User: I have a 78-residue minibinder designed against a bacterial phage tail protein.

Target: MDTTKPQEDLQNQAAANAAALASGDAREITRDVPLKRPGGDLARVLVRRPNAGALRGLSLVELLHMNVTALQTLLPRVTEPMLHKAEVLQLDPADLVTLGTEVASFLVPKAQREQFPSA

Starting design: MEELLRQFERVVRRMERRLPGDRSARPATRHFEVVFELLKAEYESLDGASPEERRELEEIIRSFLRRARRFLREAERR

This is the structural model for those sequences.
């Protein structure tokens, strides 16, 4: 019987994060104002490409406007380490916009942003 | 609608030229860059769209163009 241990969970998460970064399904953001946490300040946050579940209850227009209530709902769904809703409320406004903007950037079609044929 | 997107692009390019030394403006400038790219993509995917869908997109573009112009004016006053 093989049960997942806390150390294996951390290793599995790190591998998943590395794979998502390598595939372009996540971006790492360093915030200007670190969040205070009991285990130390949190300055770096990984933002994952949202799926339909992460976008549930939200509209593209709300995301384009950086609606704070929408971001409070969205960011916990797509950040690693997970930003709790209360932590999102405490973010520096510039950091909040940066995180929301990077999530929105995943919605831009790949052909316009990352790759053009070199031929 | 194509003219509106050209106007939006010009405003975003002006932000990039005029505001790089203003670190407080960087998140908003990046935001308008992403908004422009998303609205451009929606415009380019309009084949077969209804007149209602076209009007809705045009109104969204006008709204963000007004916001981008306001932001640039306010940032340039500093």
């Amino acid at each position: 019987m093989d049960t997942t241990k806390p150390q294996e969970d951390l290793q599995n998460q790190a591998a998943a994060n590395a794979a998502a970064l390598a595939s372009g399904d996540a971006r790492e953001i360093t915030r200007d104002v670190p969040l205070k946490r009991p285990g130390g300040d949190l300055a770096r946050v990984l933002v994952r490409r949202p799926n339909a579940g992460a976008l549930r209850g939200l509209s593209l227009v709300e995301l384009l406007h950086m609606n704070v209530t929408a971001l409070q709902t969205l960011l916990p769904r797509v950040t690693e380490p997970m930003l709790h809703k209360a932590e999102v409320l405490q973010l520096d406004p510039a950091d909040l916009v940066t995180l929301g903007t990077e999530v929105a950037s995943f919605l831009v079609p790949k052909a316009q942003r990352e790759q053009f044929p070199s031929a | 609608m194509e003219e509106l997107l050209r106007q939006f692009e010009r405003v975003v390019r002006r932000m990039e030229r005029r505001l790089p030394g203003d670190r407080s403006a960087r998140p908003a400038t990046r935001h308008f860059e992403v908004v422009f790219e998303l609205l451009k993509a929606e415009y380019e995917s309009l084949d077969g769209a209804s007149p209602e869908e076209r009007r809705e997109l045009e109104e969204i573009i006008r709204s963000f163009l007004r916001r981008a112009r306001r932001f640039l004016r306010e940032a340039e006053r500093r």

How does the binder sit on the target?

Expert: All structures and outcomes here are computed predictions, so experiments might show something different. The binder's second helix lies along a largely nonpolar surface. Its Val34 rests on target Thr101, Ala104 and Ser105, its Leu38 on target Leu64, Leu107 and Val108, and its Ala41 on target Pro109. Binder His31 hydrogen-bonds to the backbone of target Leu64, and binder Glu44 to target Gln112. From the third helix, binder Phe64 and Arg67 meet target His65.

User: Call the best design so far the template. In the first trial, is S24G predicted to strengthen or weaken binding?

Expert: Neither; predicted binding stays about the same. Binder position 24, in the second helix, has no lasting target contact as serine or glycine, so there is probably little to lose. The starting design remains the template.

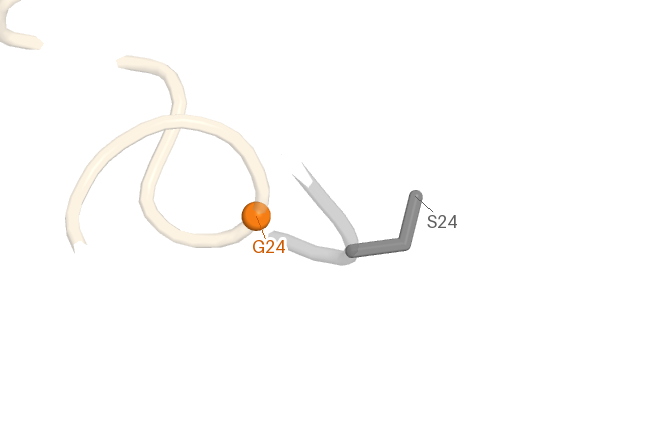
S24G, with no target residue near enough to draw; close-ups show the old side chain in gray, the new one in orange and target residues in blue. These views use one predicted model apiece and draw its polar contacts as dashes; some don't hold up in repeat predictions, and the text doesn't count them.

User: Does R30N+H31W undermine what the template does well?

Expert: Yes, predicted binding is far worse. Binder Arg30 forms a salt bridge with target Glu102, and binder His31 lies against target Met66 while making its backbone hydrogen bond. Asparagine removes the charge and tryptophan may be too bulky, but the variant cannot be placed reliably, so its contacts are unknown.

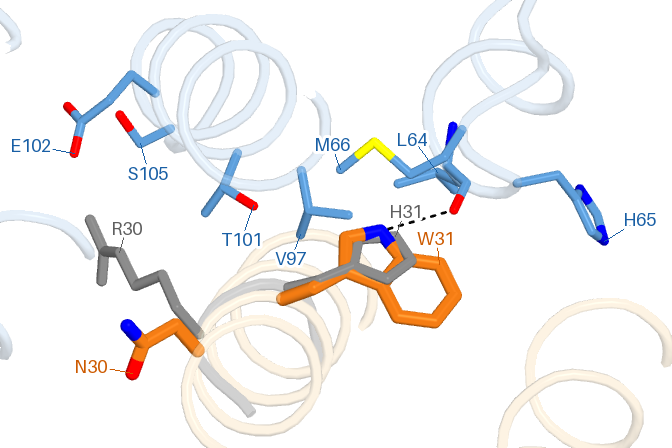
R30N+H31W with target Leu64, His65, Met66, Thr101 and Glu102.

User: To decide what to keep, should I expect H31Y+F64V to bind worse than the template?

Expert: Yes, it is predicted to bind far worse. Tyrosine may not reproduce binder His31's hydrogen bond, and valine offers less surface than the Phe64 ring that covers target Leu64 and His65. No dependable bound arrangement emerges to check either idea.

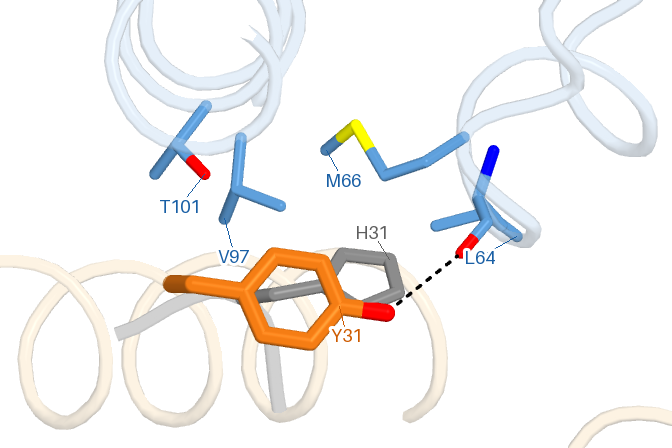
H31Y with target Leu64, Met66, Val97 and Thr101.

User: Is H31R+E37I neutral for binding?

Expert: No, it is predicted to be highly detrimental. A long, charged arginine replaces binder His31, and a branched isoleucine replaces binder Glu37 beside target Val108. The binder's placement is again uncertain. The shared loss of His31 in these trials suggests that it matters, though it never changes alone.

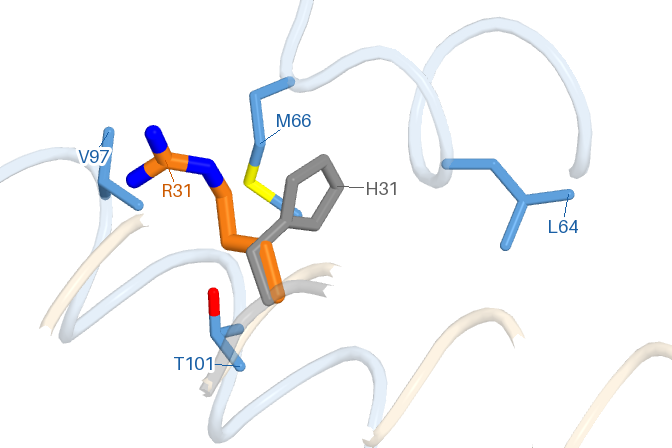
H31R, overlaid on the template's pose, with target Leu64, Met66, Val97 and Thr101.

User: Which direction does binding move with K40Q?

Expert: Sharply upward in the prediction, and this variant becomes the template. Binder Lys40, in the second helix, only grazes target Gln112, whereas glutamine rests against it and hydrogen-bonds to target Gln115. A neutral amide can both donate and accept hydrogen bonds, which may suit these glutamines. Binder Arg13 and Glu37 also gain hydrogen bonds to the backbone of target Gln115, and Arg13 meets target Phe116, so the binder engages more of the target's C-terminal stretch.

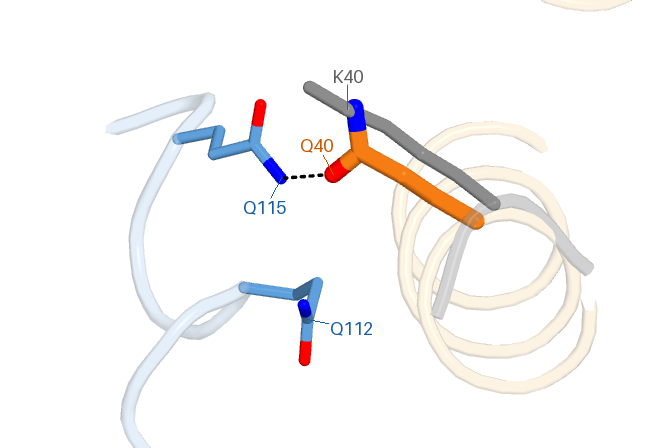
K40Q with target Gln112 and Gln115.

User: Is P27A+E44D predicted to strengthen or weaken binding?

Expert: It is predicted to weaken it. Binder position 27 only brushes target Ala94, Val97 and Thr98 either way. Binder Asp44, a carbon shorter than glutamate, loses the hydrogen bond to target Gln112, and the bonds to target Gln115 disappear too, although binder Arg23 gains a salt bridge with target Asp92. The shorter reach is a plausible cause, but this trial cannot separate the mutations.

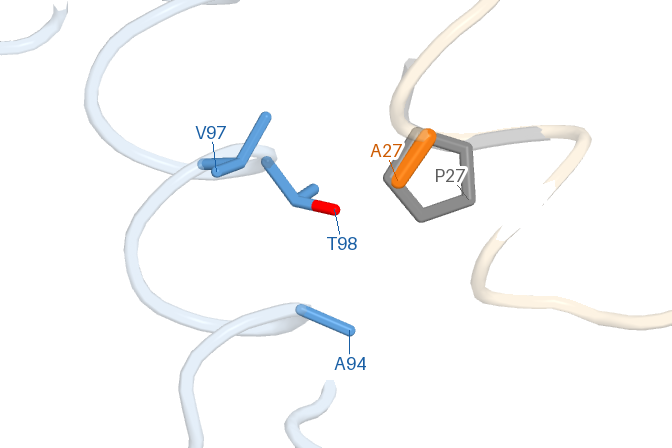
P27A with target Ala94, Val97 and Thr98.

User: Does A41G undermine the template's fit?

Expert: Yes, modelled binding is weaker. The methyl group of binder Ala41 sits against target Pro109 and Gln112, which glycine hardly reaches. Glycine's flexibility may also destabilize the second helix.

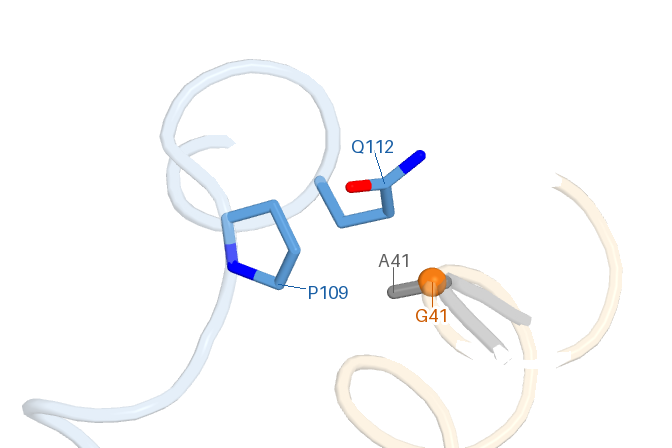
A41G with target Pro109 and Gln112.

User: Should L38I+I60V bind worse than the template?

Expert: Yes, far worse, according to the prediction. As isoleucine, binder position 38 keeps target Leu64 and Val108 but trades Leu107 for Leu60 and Ala104. Binder Ile60, in the third helix, skims target Val61 and Leu64, while valine skims only Val61. The hydrogen bonds to target Gln115 also vanish. The local changes alone hardly explain so large a drop.

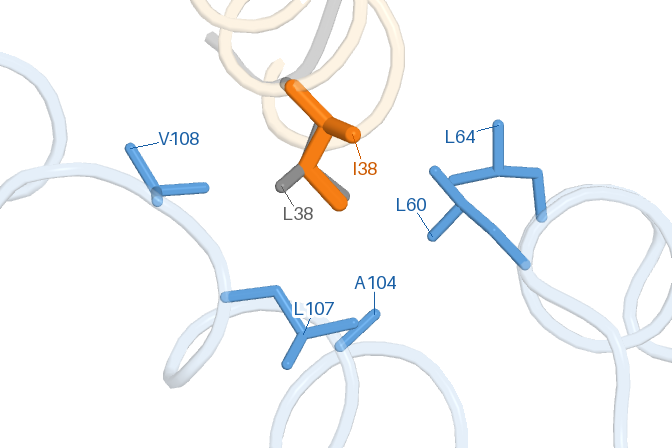
L38I with target Leu60, Leu64, Ala104, Leu107 and Val108.

User: Is V12Y+R13F a neutral change?

Expert: No, it is computed to be very damaging. In the binder's first helix, Val12 and Arg13 both touch target Phe116, and Arg13 bonds to the backbone of target Gln115. Neither aromatic replacement holds a contact, and binder Glu16 and Glu33 lose Phe116 as well. The larger rings may disrupt the site where that target side chain settles.

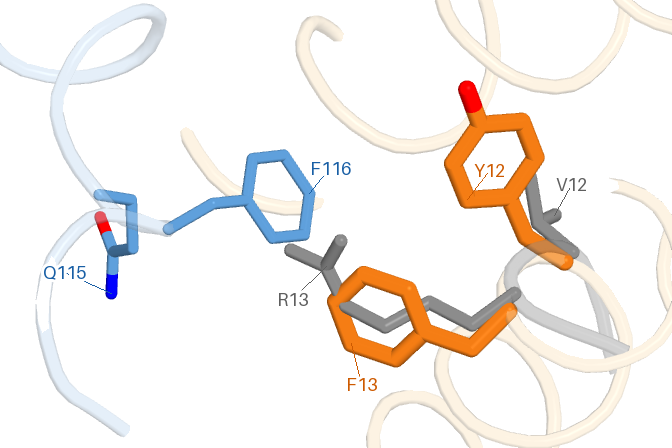
V12Y+R13F with target Gln115 and Phe116.

User: Which way does binding move with M15L+E37M?

Expert: Predicted binding moves upward, and both mutations join K40Q in the template. Binder Met37 gives up glutamate's bond to the backbone of target Gln115, but keeps target Val108, Gln112 and Phe116 and adds Arg113. A flexible, nonpolar chain plausibly suits this partly hydrophobic patch. Binder Glu9 now reaches target Phe116, binder Arg30 exchanges its salt bridge for a bond to that residue's backbone, and binder Gln40 loses its bond to Gln115. Binder position 15 stays off the interface, but an indirect contribution cannot be excluded.

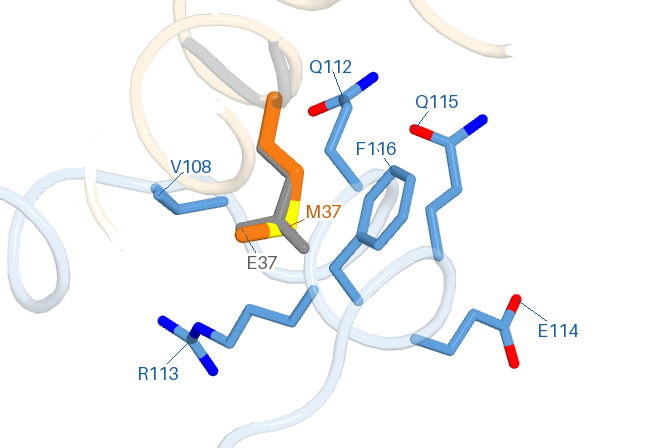
E37M with target Val108, Gln112, Arg113, Gln115 and Phe116.

User: Is M37W expected to strengthen or weaken binding?

Expert: It is expected to weaken it greatly. Tryptophan still touches target Val108, Arg113 and Phe116 but loses Gln112. Binder Val12 and Arg13 come away from Phe116, and Arg13 loses its backbone bond to target Gln115. The rigid ring probably crowds a space that methionine can adapt to.

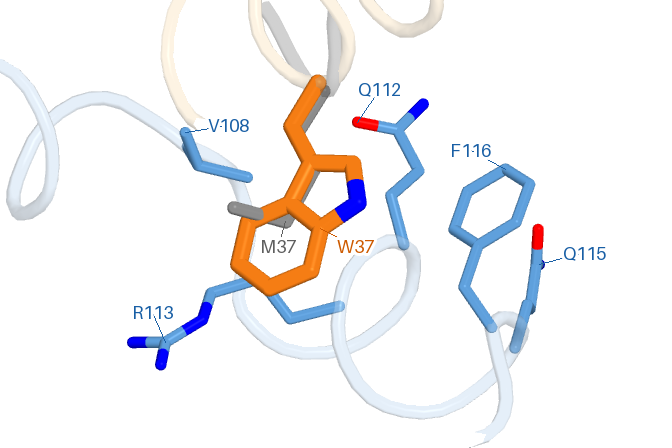
M37W with target Val108, Gln112, Arg113 and Phe116.

User: Does F64S undermine what the template achieves?

Expert: Yes, predicted binding falls. Binder Phe64 covers target Leu64 and His65, whereas the small, polar serine only just reaches His65. Binder Ile60 gains contact with target Val61, and binder Arg67 bonds to the backbone of target Leu64, but these apparently do not make up for the ring.

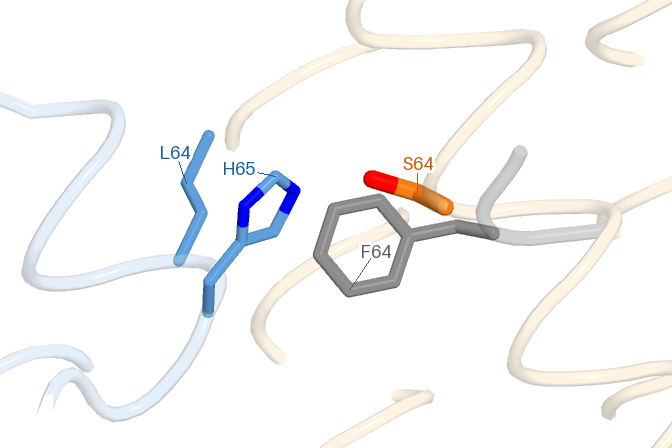
F64S with target Leu64 and His65.

User: In choosing what to keep, should I expect R13L+E16W to bind worse?

Expert: Yes, it is modelled as worse than the template. Binder Leu13 still touches target Phe116, but cannot make arginine's hydrogen bond to the backbone of target Gln115. Binder Glu16 rests on Phe116, while tryptophan only grazes target Phe116, Pro117 and Ala119. Binder Arg30 also returns from the Phe116 backbone to target Glu102. Either mutation could loosen the hold on this stretch, even though binder Gln40 regains its bond to Gln115.

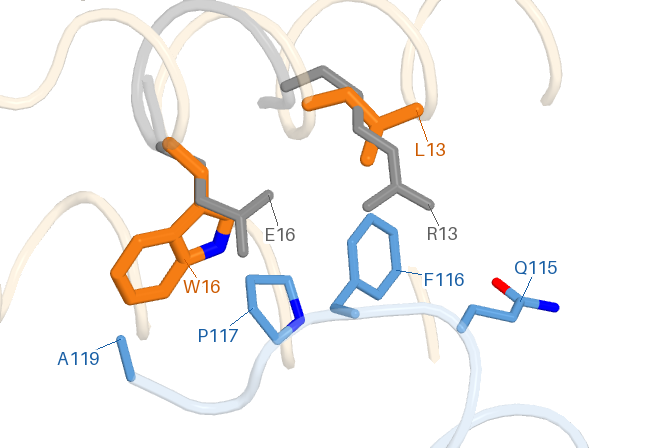
R13L+E16W with target Gln115, Phe116, Pro117 and Ala119.

User: Is E16D+F36S neutral as far as binding goes?

Expert: Yes, it is predicted to be neutral, so the template stays. The shorter binder Asp16 largely withdraws from target Phe116. Binder Ser36 touches Phe116, as phenylalanine does, and adds a hydrogen bond to target Gln115. The loss and gain may offset each other.

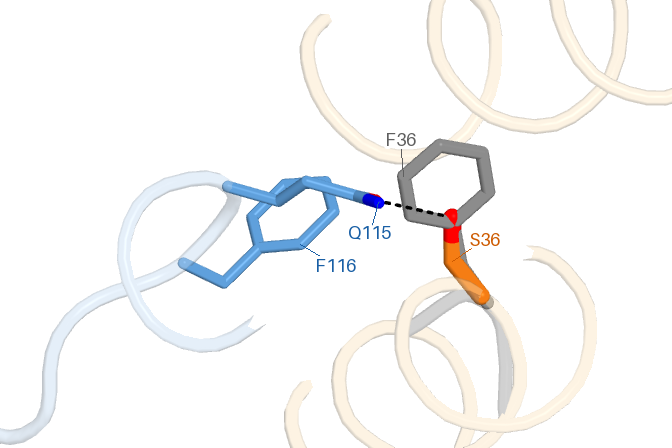
F36S with target Gln115 and Phe116.

User: Where does binding go with P27A alone?

Expert: Nowhere; the prediction stays flat, and the template is unchanged. Binder Pro27 touches target Ala94, and alanine touches target Val97 instead. Binder Arg23 gains a salt bridge with target Asp32, without evident benefit. This points toward E44D as the liability in the earlier pair, although the template differs.

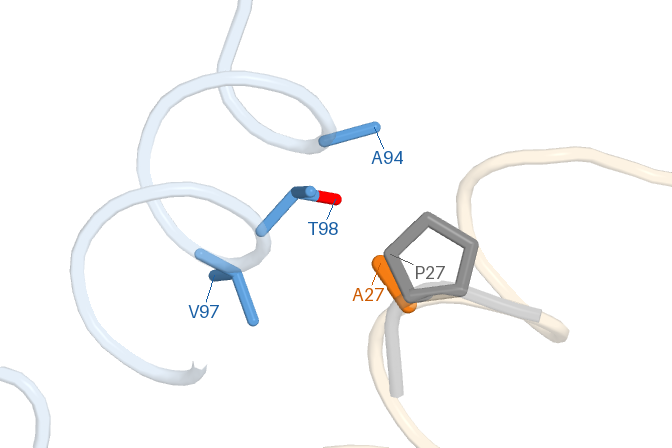
P27A with target Ala94, Val97 and Thr98.

User: Is L38I alone predicted to strengthen or weaken binding?

Expert: Neither; predicted binding is about level, and the template keeps leucine. Isoleucine again trades target Leu107 for Leu60 and Ala104, so this nonpolar patch seems to accept either shape. The drop with L38I+I60V may therefore reflect I60V, the combination or the earlier template.

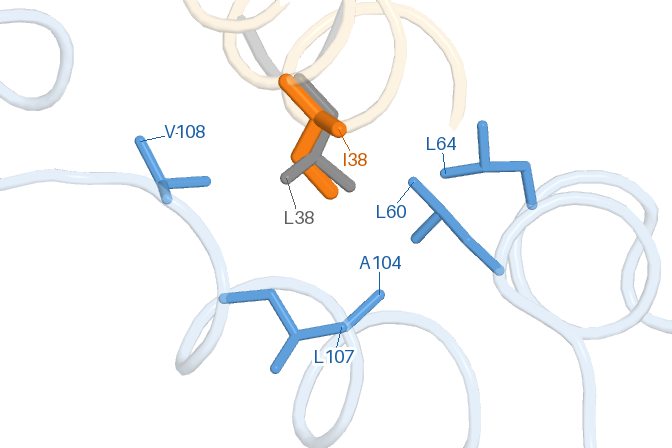
L38I with target Leu60, Leu64, Ala104, Leu107 and Val108.

User: Which design is best overall?

Expert: The one carrying M15L+E37M+K40Q, which has a confidently modelled interface and is predicted to bind far better than the start.

Final design: MEELLRQFERVVRRLERRLPGDRSARPATRHFEVVFMLLQAEYESLDGASPEERRELEEIIRSFLRRARRFLREAERR

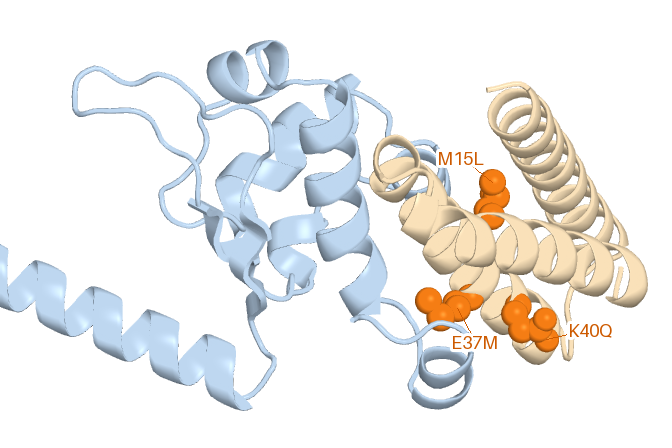
The final complex, with the target in pale blue, the binder in pale orange and the side chains changed by M15L+E37M+K40Q as orange spheres.

User: What does this target want from a binder?

Expert: The predictions favor nonpolar cover for the surface around target Leu64, Ala104, Val108 and Pro109. The binder supplies it with Val34, Val35, leucine or isoleucine at 38, the Ala41 methyl and the Phe64 ring. Binder His31 and Ile60 also seem worth keeping, though that evidence comes from paired mutations.

They also favor engaging target Gln112 through Phe116. The clearest gain is glutamine at binder position 40, alongside a flexible methionine at 37, a compact Val12, and the hydrogen-bonding reach of Arg13 and Glu44. They disfavor trimming binder Ala41 to glycine or Phe64 to serine, probably shortening Glu44, and placing bulky aromatics near target Phe116, whether at binder position 37 or at 12 and 13 together.